Engineer: The target is a DUF596 domain-containing protein from Enterobacterales, possibly just one domain of it.

Target sequence: MLTNEEYKEITGAAELQALDSLWAYSIPDNRSPENFSFSERKEVFFYLLEKLLQEGRIRLAKNGVFLEGKLKEQVEMLRSRFPKNEIEMNDGAWFFYDRCPGGAVWFLPGRPPEWT

Starting minibinder: RRRRLSAEEVKRRKEKLLAVLEEALREARGDEEPVDVEALLASEDPGVKDPNVREKIRKFKKQIKRFEEELREAQ

Predicted starting complex, target first:
């Protein structure tokens, strides 16, 4: 999917930000936007999201409450509700809709959790 | 080093989020009048009681202020 270097670069750029930023950066360095589909970006986004969750760098939360359940269940909930196309994604604004089941809370060493 | 969005893209994303915030407030208040979002962003009181709407406003304010910060840094 992505190299470790791309993972570090993208997640470093999105660090401490809401998931709309992670979405915006979800493209490999060697791809051009005109040749990179919504479906391909979605798979990059979920690869990054799962890895961030697995590493404990983020947790998902809604309305101030951490999502419950296993990591795979939380990811599947987000995947099942995810926009079908860029119109529904609305340039990332979808992540702020009530329909989005969770947003990022970042856990960095030496800092309190960052609630986006 | 670090990926950055262009100033044009940051402005576009900020505008989209402001529109979503404005619509959410109009729905919560039941008003047909446009909301002065810039005044709302400057105020500490969102003017609504619903805790879910209040939390949404807080999240929107935080992200919009981050976009404004990014725009300042790009200049």
């Amino acid at each position: 999917m992505l190299t470790n270097e791309e993972y570090k670069e993208i997640t470093g750029a999105a660090e401490l930000q809401a998931l709309d930023s992670l979405w915006a950066y979800s493209i490999p360095d060697n791809r051009s936007p005109e040749n990179f589909s919504f479906s391909e970006r979605k798979e990059v986004f979920f690869y990054l999201l799962e890895k961030l969750l697995q590493e404990g760098r983020i947790r998902l939360a809604k309305n101030g409450v951490f999502l419950e359940g296993k990591l795979k269940e939380q990811v599947e909930m987000l995947r099942s509700r995810f926009p079908k196309n860029e119109i529904e994604m609305n340039d990332g604004a979808w992540f702020f809709y009530d329909r989005c089941p969770g947003g990022a809370v970042w856990f960095l060493p030496g800092r309190p959790p960052e609630w986006t | 080093r670090r990926r950055r969005l262009s100033a044009e893209e940051v402005k576009r994303r900020k505008e989209k989020l402001l529109a979503v915030l404005e619509e959410a407030l109009r729905e919560a208040r039941g008003d047909e009048e446009p909301v002065d979002v810039e005044a709302l962003l400057a105020s500490e009181d969102p003017g609504v009681k619903d805790p879910n709407v209040r939390e949404k406003i807080r999240k929107f304010k935080k992200q919009i202020k981050r976009f404004e910060e990014e725009l300042r840094e790009a200049q």

Analyst: All structures and effects here are computed by comparing predicted interfaces, and none is measured.

Engineer: Would Lys59→Arg, in the binder's third helix, make a stronger or weaker candidate?

Analyst: Stronger, the prediction suggests. Lysine rests against target Thr116. Arginine keeps that contact, hydrogen-bonds to the threonine's backbone and reaches target Phe96, probably thanks to its longer, flat-tipped side chain. Binder Gln63 also gains a hydrogen bond to target Asp20. This becomes the baseline.

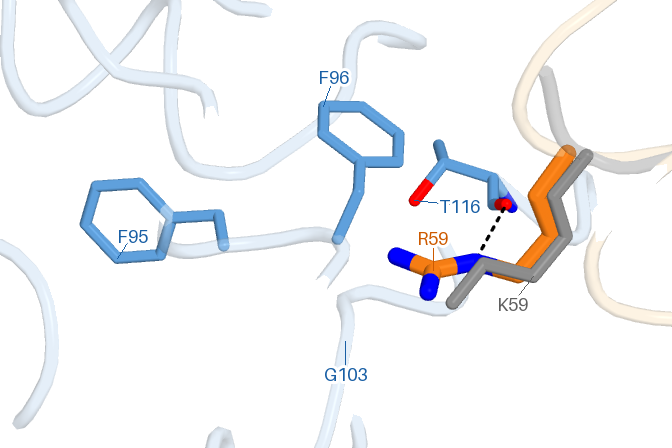
Lys59→Arg near target Phe96 and Thr116, with the old side chain gray, the new one orange and the target blue. Throughout, dashed lines are the polar contacts of just the one model drawn; only those that persist from model to model count as bonds in the text.

Engineer: With Arg2→Lys, in the binder's opening loop, is binding tightened or loosened?

Analyst: Seemingly neither, as modelled. Arginine has no steady partner, while lysine leans on target Glu9 without apparent benefit. The baseline stays.

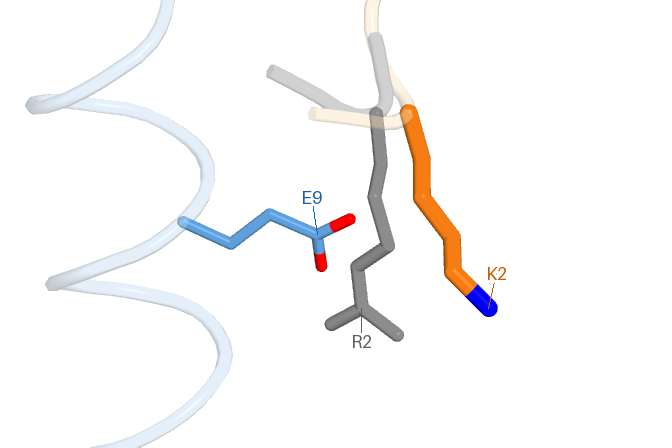
Arg2→Lys beside target Glu9.

Engineer: Does Arg12→Tyr + Lys16→Arg + Phe60→Tyr, across the first and third helices, weaken binding?

Analyst: Yes, predicted binding falls sharply, so these are dropped. Binder Arg12 and Lys16 both lose salt bridges to target Asp91, and position 16 loses its hydrogen bond to target Asn90. The tyrosines hydrogen-bond to Asp91 and the target's Phe96 backbone, but neutral bonds may be poor replacements for paired charges.

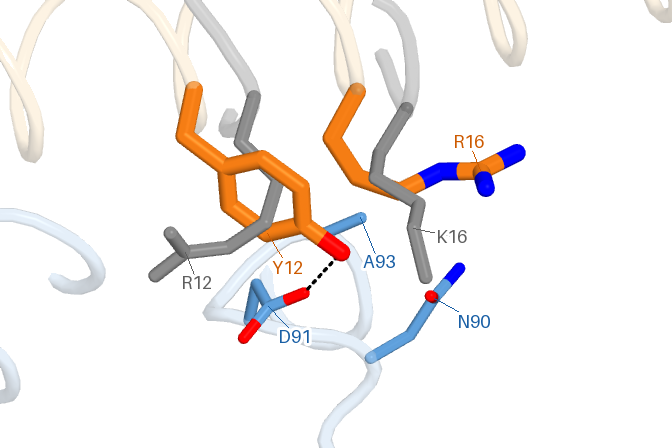
Arg12→Tyr and Lys16→Arg near target Asn90 and Asp91.

Engineer: Is binding gained or reduced with Arg1→Tyr + Arg2→Tyr + Lys56→His?

Analyst: Greatly reduced, by prediction. Neither loop arginine has a steady partner, and Tyr2 adds packing on target Gly12 and Ala13. In the third helix, however, the shorter, mostly neutral histidine loses lysine's salt bridge to target Asp98. That may be the main cost, though it isn't isolated. The baseline holds.

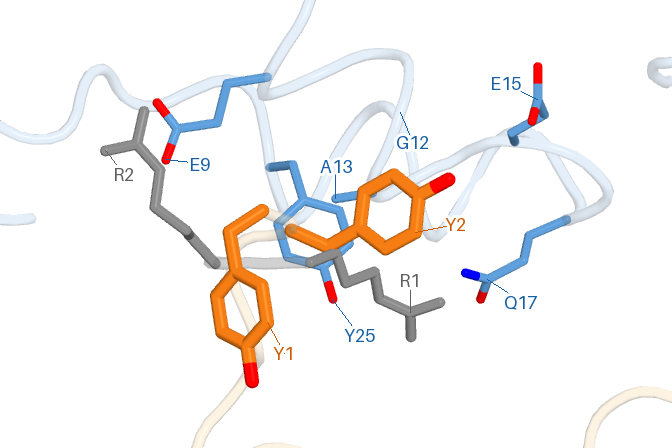
Arg1→Tyr and Arg2→Tyr near target Glu9, Gly12 and Ala13.

Engineer: Is Arg13→His, in the first helix, a stronger or weaker candidate?

Analyst: Weaker in the prediction, and it isn't kept. Histidine preserves arginine's packing and backbone hydrogen bond at target Asp91 and adds contact with target Ala24, so local contacts don't explain it. The cost may lie in the binder's loop, where Arg3 lets go of target Tyr25, Ile27 and Asp29, and Arg4 only partly takes over.

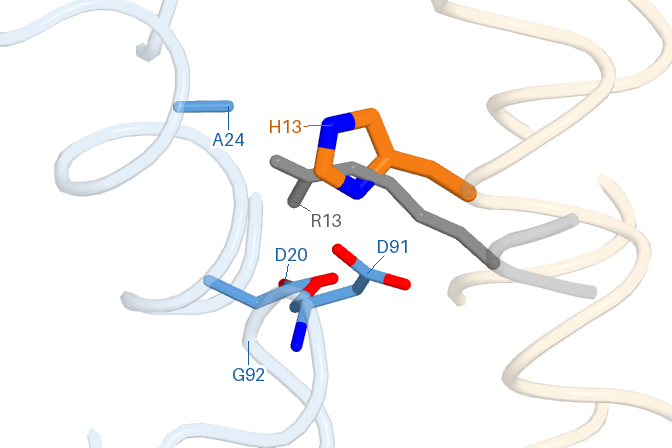
Arg13→His among target Asp20, Ala24 and Asp91.

Engineer: Does Leu5→Glu + Asn52→Arg + Arg59→Tyr tighten or loosen binding?

Analyst: It loosens predicted binding drastically, leaving no reliable placement of the binder. In the baseline, which stays, loop residue Leu5 lies against target Ala24 and Tyr25, Asn52 meets target Asn63, and Arg59 holds target Phe96 and Thr116. Glutamate may suit leucine's nonpolar patch badly, but the causes can't be separated.

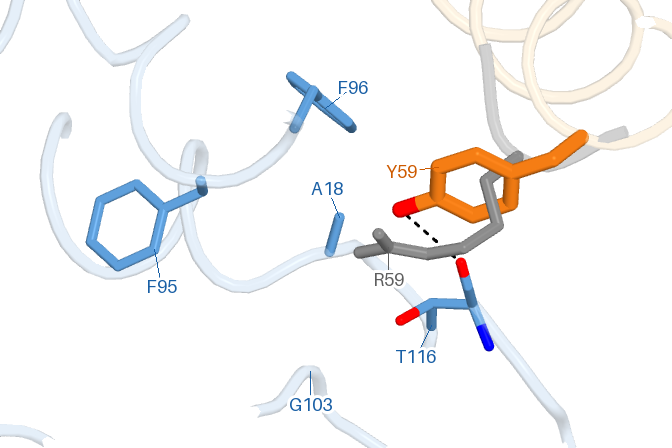
Arg59→Tyr near target Phe96 and Thr116.

Engineer: Does Lys62→His + Gln63→Glu + Glu70→Arg, all in the third helix, weaken binding?

Analyst: Yes, in the model, so they are set aside. His62 trades lysine's salt bridge to target Glu114 for a hydrogen bond. Glu63 puts negative charge beside target Asp20, glutamine's former hydrogen-bond partner, and probably repels it. Arg70's new bonds to the backbone of target Ala13 and Glu15 apparently don't compensate.

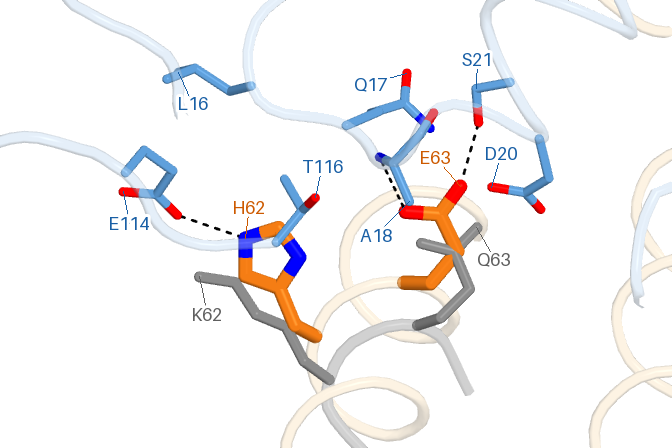
Lys62→His and Gln63→Glu near target Asp20, Ser21 and Glu114.

Engineer: With Arg3→Lys + Ala24→Tyr + Phe60→Ile, is binding gained or reduced?

Analyst: Gained, as predicted, and this is the new baseline. Lys3 gives up target Glu9 but keeps the salt bridge to target Asp29. In the first helix, Tyr24 hydrogen-bonds to the backbone of target Phe96, where alanine had no steady contact, and Ile60 packs on Phe96 as phenylalanine did. The new bond could explain the gain, but the credit belongs to the set.

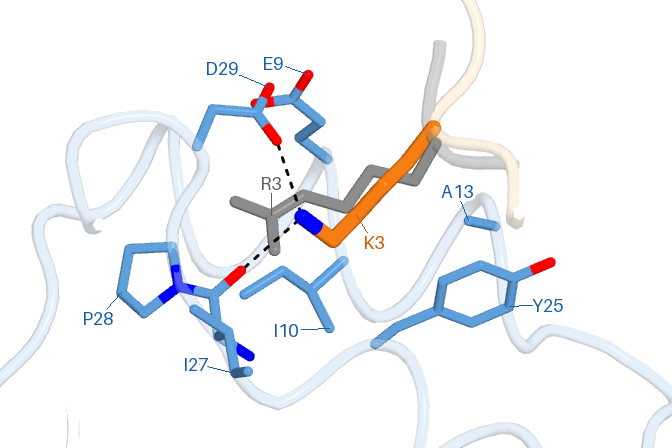
Arg3→Lys near target Ile10, Tyr25, Ile27 and Asp29.

Engineer: Would Val10→Leu + Arg26→Gln + Leu40→Tyr, in the first two helices, be stronger or weaker?

Analyst: Neither; the predictions look equivalent. None of these positions steadily touches the target before or after, and the baseline is unchanged.

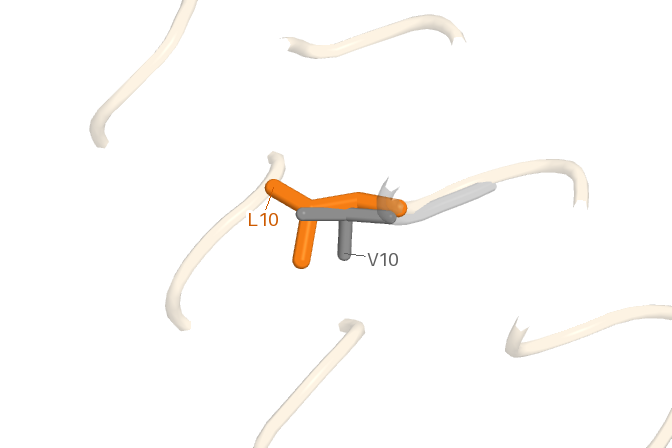
Val10→Leu, with no target residue close enough to draw.

Engineer: Is binding tightened or loosened by Arg1→Gln + Lys16→Ile + Arg58→Leu?

Analyst: Loosened, by the look of the model. The two arginines only graze the target, so suspicion falls on binder position 16. Isoleucine can lie against target Asp91, but it cannot pair with that charge or hydrogen-bond to target Asn90 as lysine does. The baseline stands.

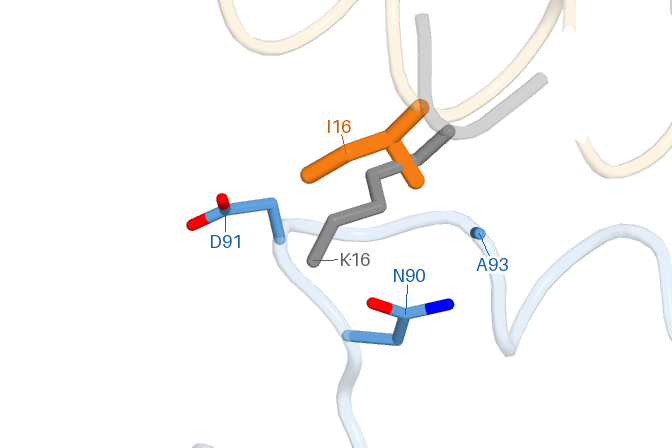
Lys16→Ile beside target Asn90 and Asp91.

Engineer: Does Asn52→Glu, in the third helix, weaken binding?

Analyst: No, predicted binding looks unaffected. Either side chain rests on target Asn63, a contact seemingly indifferent to the added charge. Asparagine stays.

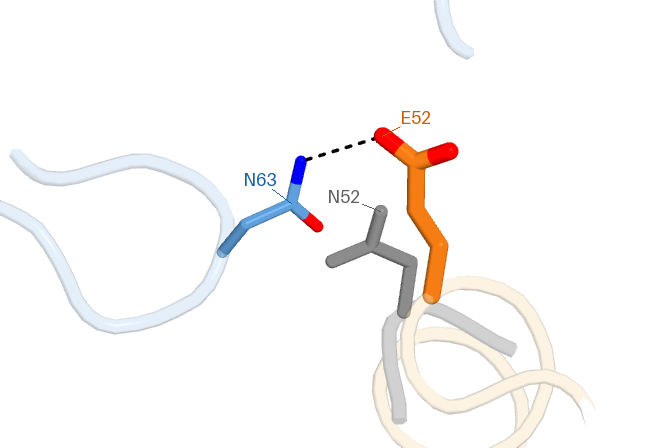
Asn52→Glu beside target Asn63.

Engineer: Is binding gained or reduced with Arg4→Lys + Tyr24→Ser + Arg59→Trp?

Analyst: Severely reduced in the prediction, with no trustworthy bound arrangement. In the baseline, which remains, Arg4 only brushes target Tyr25, while Tyr24 and Arg59 bond to the target backbone at Phe96 and Thr116. Serine is probably too short, and tryptophan perhaps too rigid, to replace them.

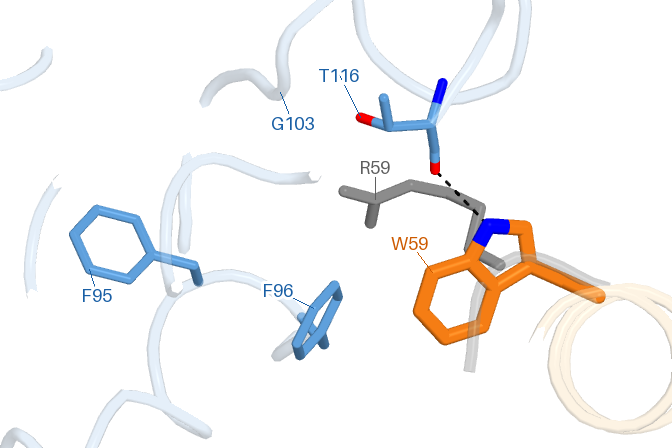
Arg59→Trp near target Phe96 and Thr116.

Engineer: Would Arg59→Tyr + Gln63→Lys make a stronger or weaker candidate?

Analyst: Weaker, the model suggests, so neither is kept. Lys63 forms a salt bridge with target Asp20 in place of glutamine's hydrogen bond, which looks favorable. Tyr59, though, packs on target Trp115 and Thr116 while losing arginine's backbone bond and Phe96 contact. That loss plausibly dominates.

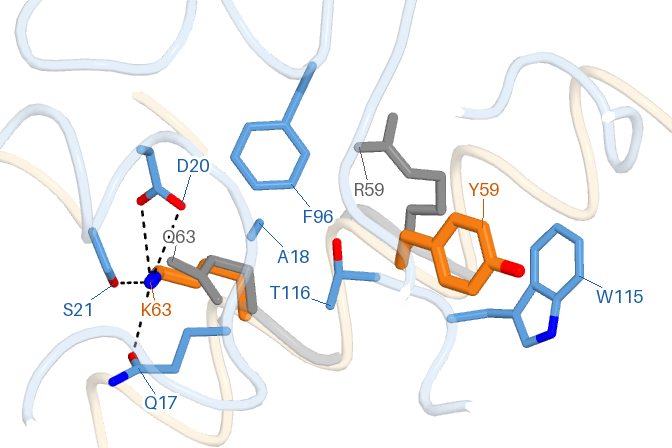
Arg59→Tyr and Gln63→Lys near target Asp20, Phe96, Trp115 and Thr116.

Engineer: With Arg1→His, at the binder's tip, is binding tightened or loosened?

Analyst: Apparently neither, in the prediction. Arginine merely skims target Glu9 and histidine finds no steady partner, so little seems at stake. The baseline continues.

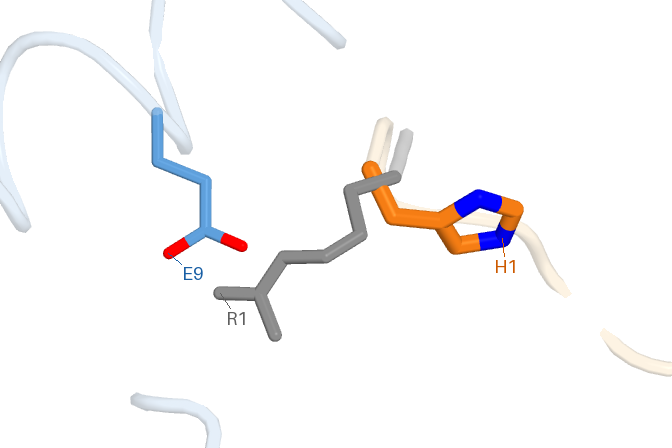
Arg1→His near target Glu9.

Engineer: Does Lys49→Asp + Phe67→Leu weaken binding?

Analyst: No, it strengthens predicted binding and becomes the baseline. Loop position 49 has no steady target contact either way, and Leu67, in the third helix, loses phenylalanine's faint touch on target Asp20. Those contacts don't explain the gain. It may be indirect, since binder Arg13 gains a hydrogen bond to target Ser21 and binder Lys16 settles against target Asn90 and Asp91.

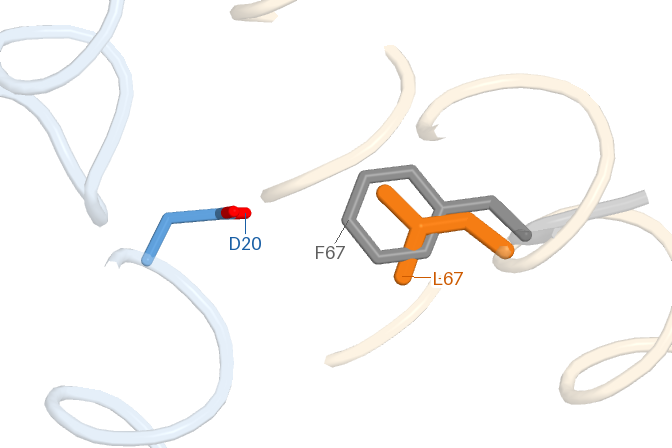
Phe67→Leu near target Asp20.

Engineer: Is binding gained or reduced with Asn52→Thr?

Analyst: Neither; the computed result is about the same. Both side chains barely reach target Asn63, and asparagine is retained. As with glutamate, this peripheral position seems tolerant.

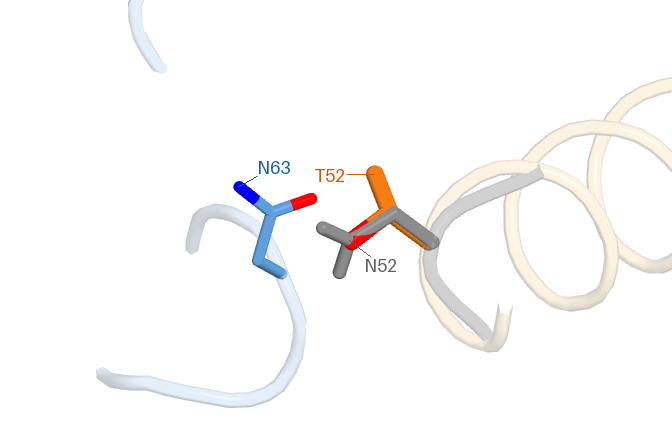
Asn52→Thr near target Asn63.

Engineer: Would Arg1→Phe + Arg13→Lys + Leu17→Gly be a stronger or weaker candidate?

Analyst: Weaker, as modelled, so the baseline stays. Phe1 loses only a glancing contact. Lys13 keeps the salt bridge to target Asp20 but loses target Ser21 and Ala24. Gly17 abandons leucine's packing on target Ala93 and Phe96 and may destabilize the first helix, making it a likely contributor.

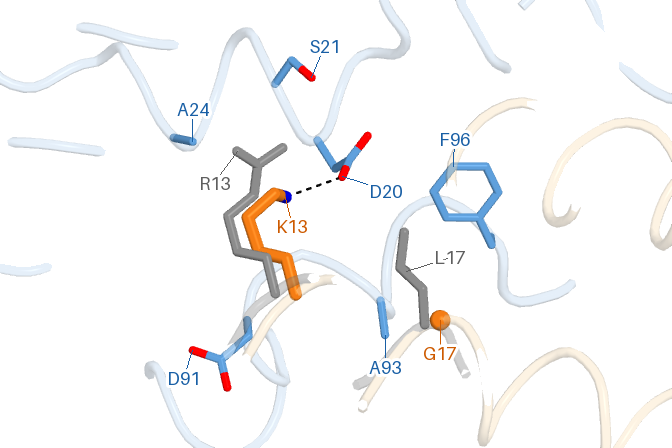
Arg13→Lys and Leu17→Gly near target Asp20, Ser21, Ala93 and Phe96.

Engineer: Which design is best overall?

Analyst: The one carrying Arg3→Lys + Ala24→Tyr + Lys49→Asp + Lys59→Arg + Phe60→Ile + Phe67→Leu. It has a confidently modelled interface and is predicted to bind far better than the start.

Final sequence: RRKRLSAEEVKRRKEKLLAVLEEYLREARGDEEPVDVEALLASEDPGVDDPNVREKIRRIKKQIKRLEEELREAQ

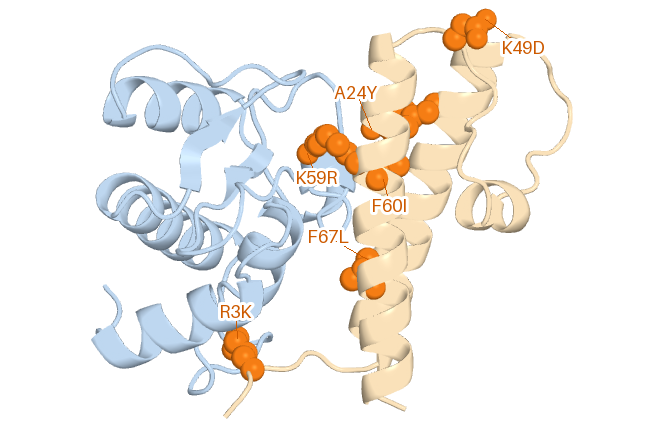
The final complex, with the target pale blue, the binder pale orange and the changed side chains as orange spheres.

Engineer: What does this target want from a binder?

Analyst: The predictions favor nonpolar packing around target Phe96, ringed by positive charges. Binder Leu17 and Ile60 cover Phe96, while Val20 and Leu5 meet target Tyr97 and Tyr25. Binder Lys3 pairs with target Asp29, Arg12 and Lys16 with Asp91, Arg13 with Asp20, Lys56 with Asp98, and Lys62 with Glu114. Long hydrogen-bonding side chains complete the fit: binder Arg59 and Tyr24 reach the target backbone, and Gln63 bonds to target Asp20 and Ser21. Binder positions 1, 2 and 52 look forgiving.

The predictions disfavor histidine at binder position 13. Variants with broken salt bridges, an aromatic at 59, an acid at 5 or 63, or a tiny residue at 17 or 24 also fare worse, though those warnings come from combined substitutions and are less certain.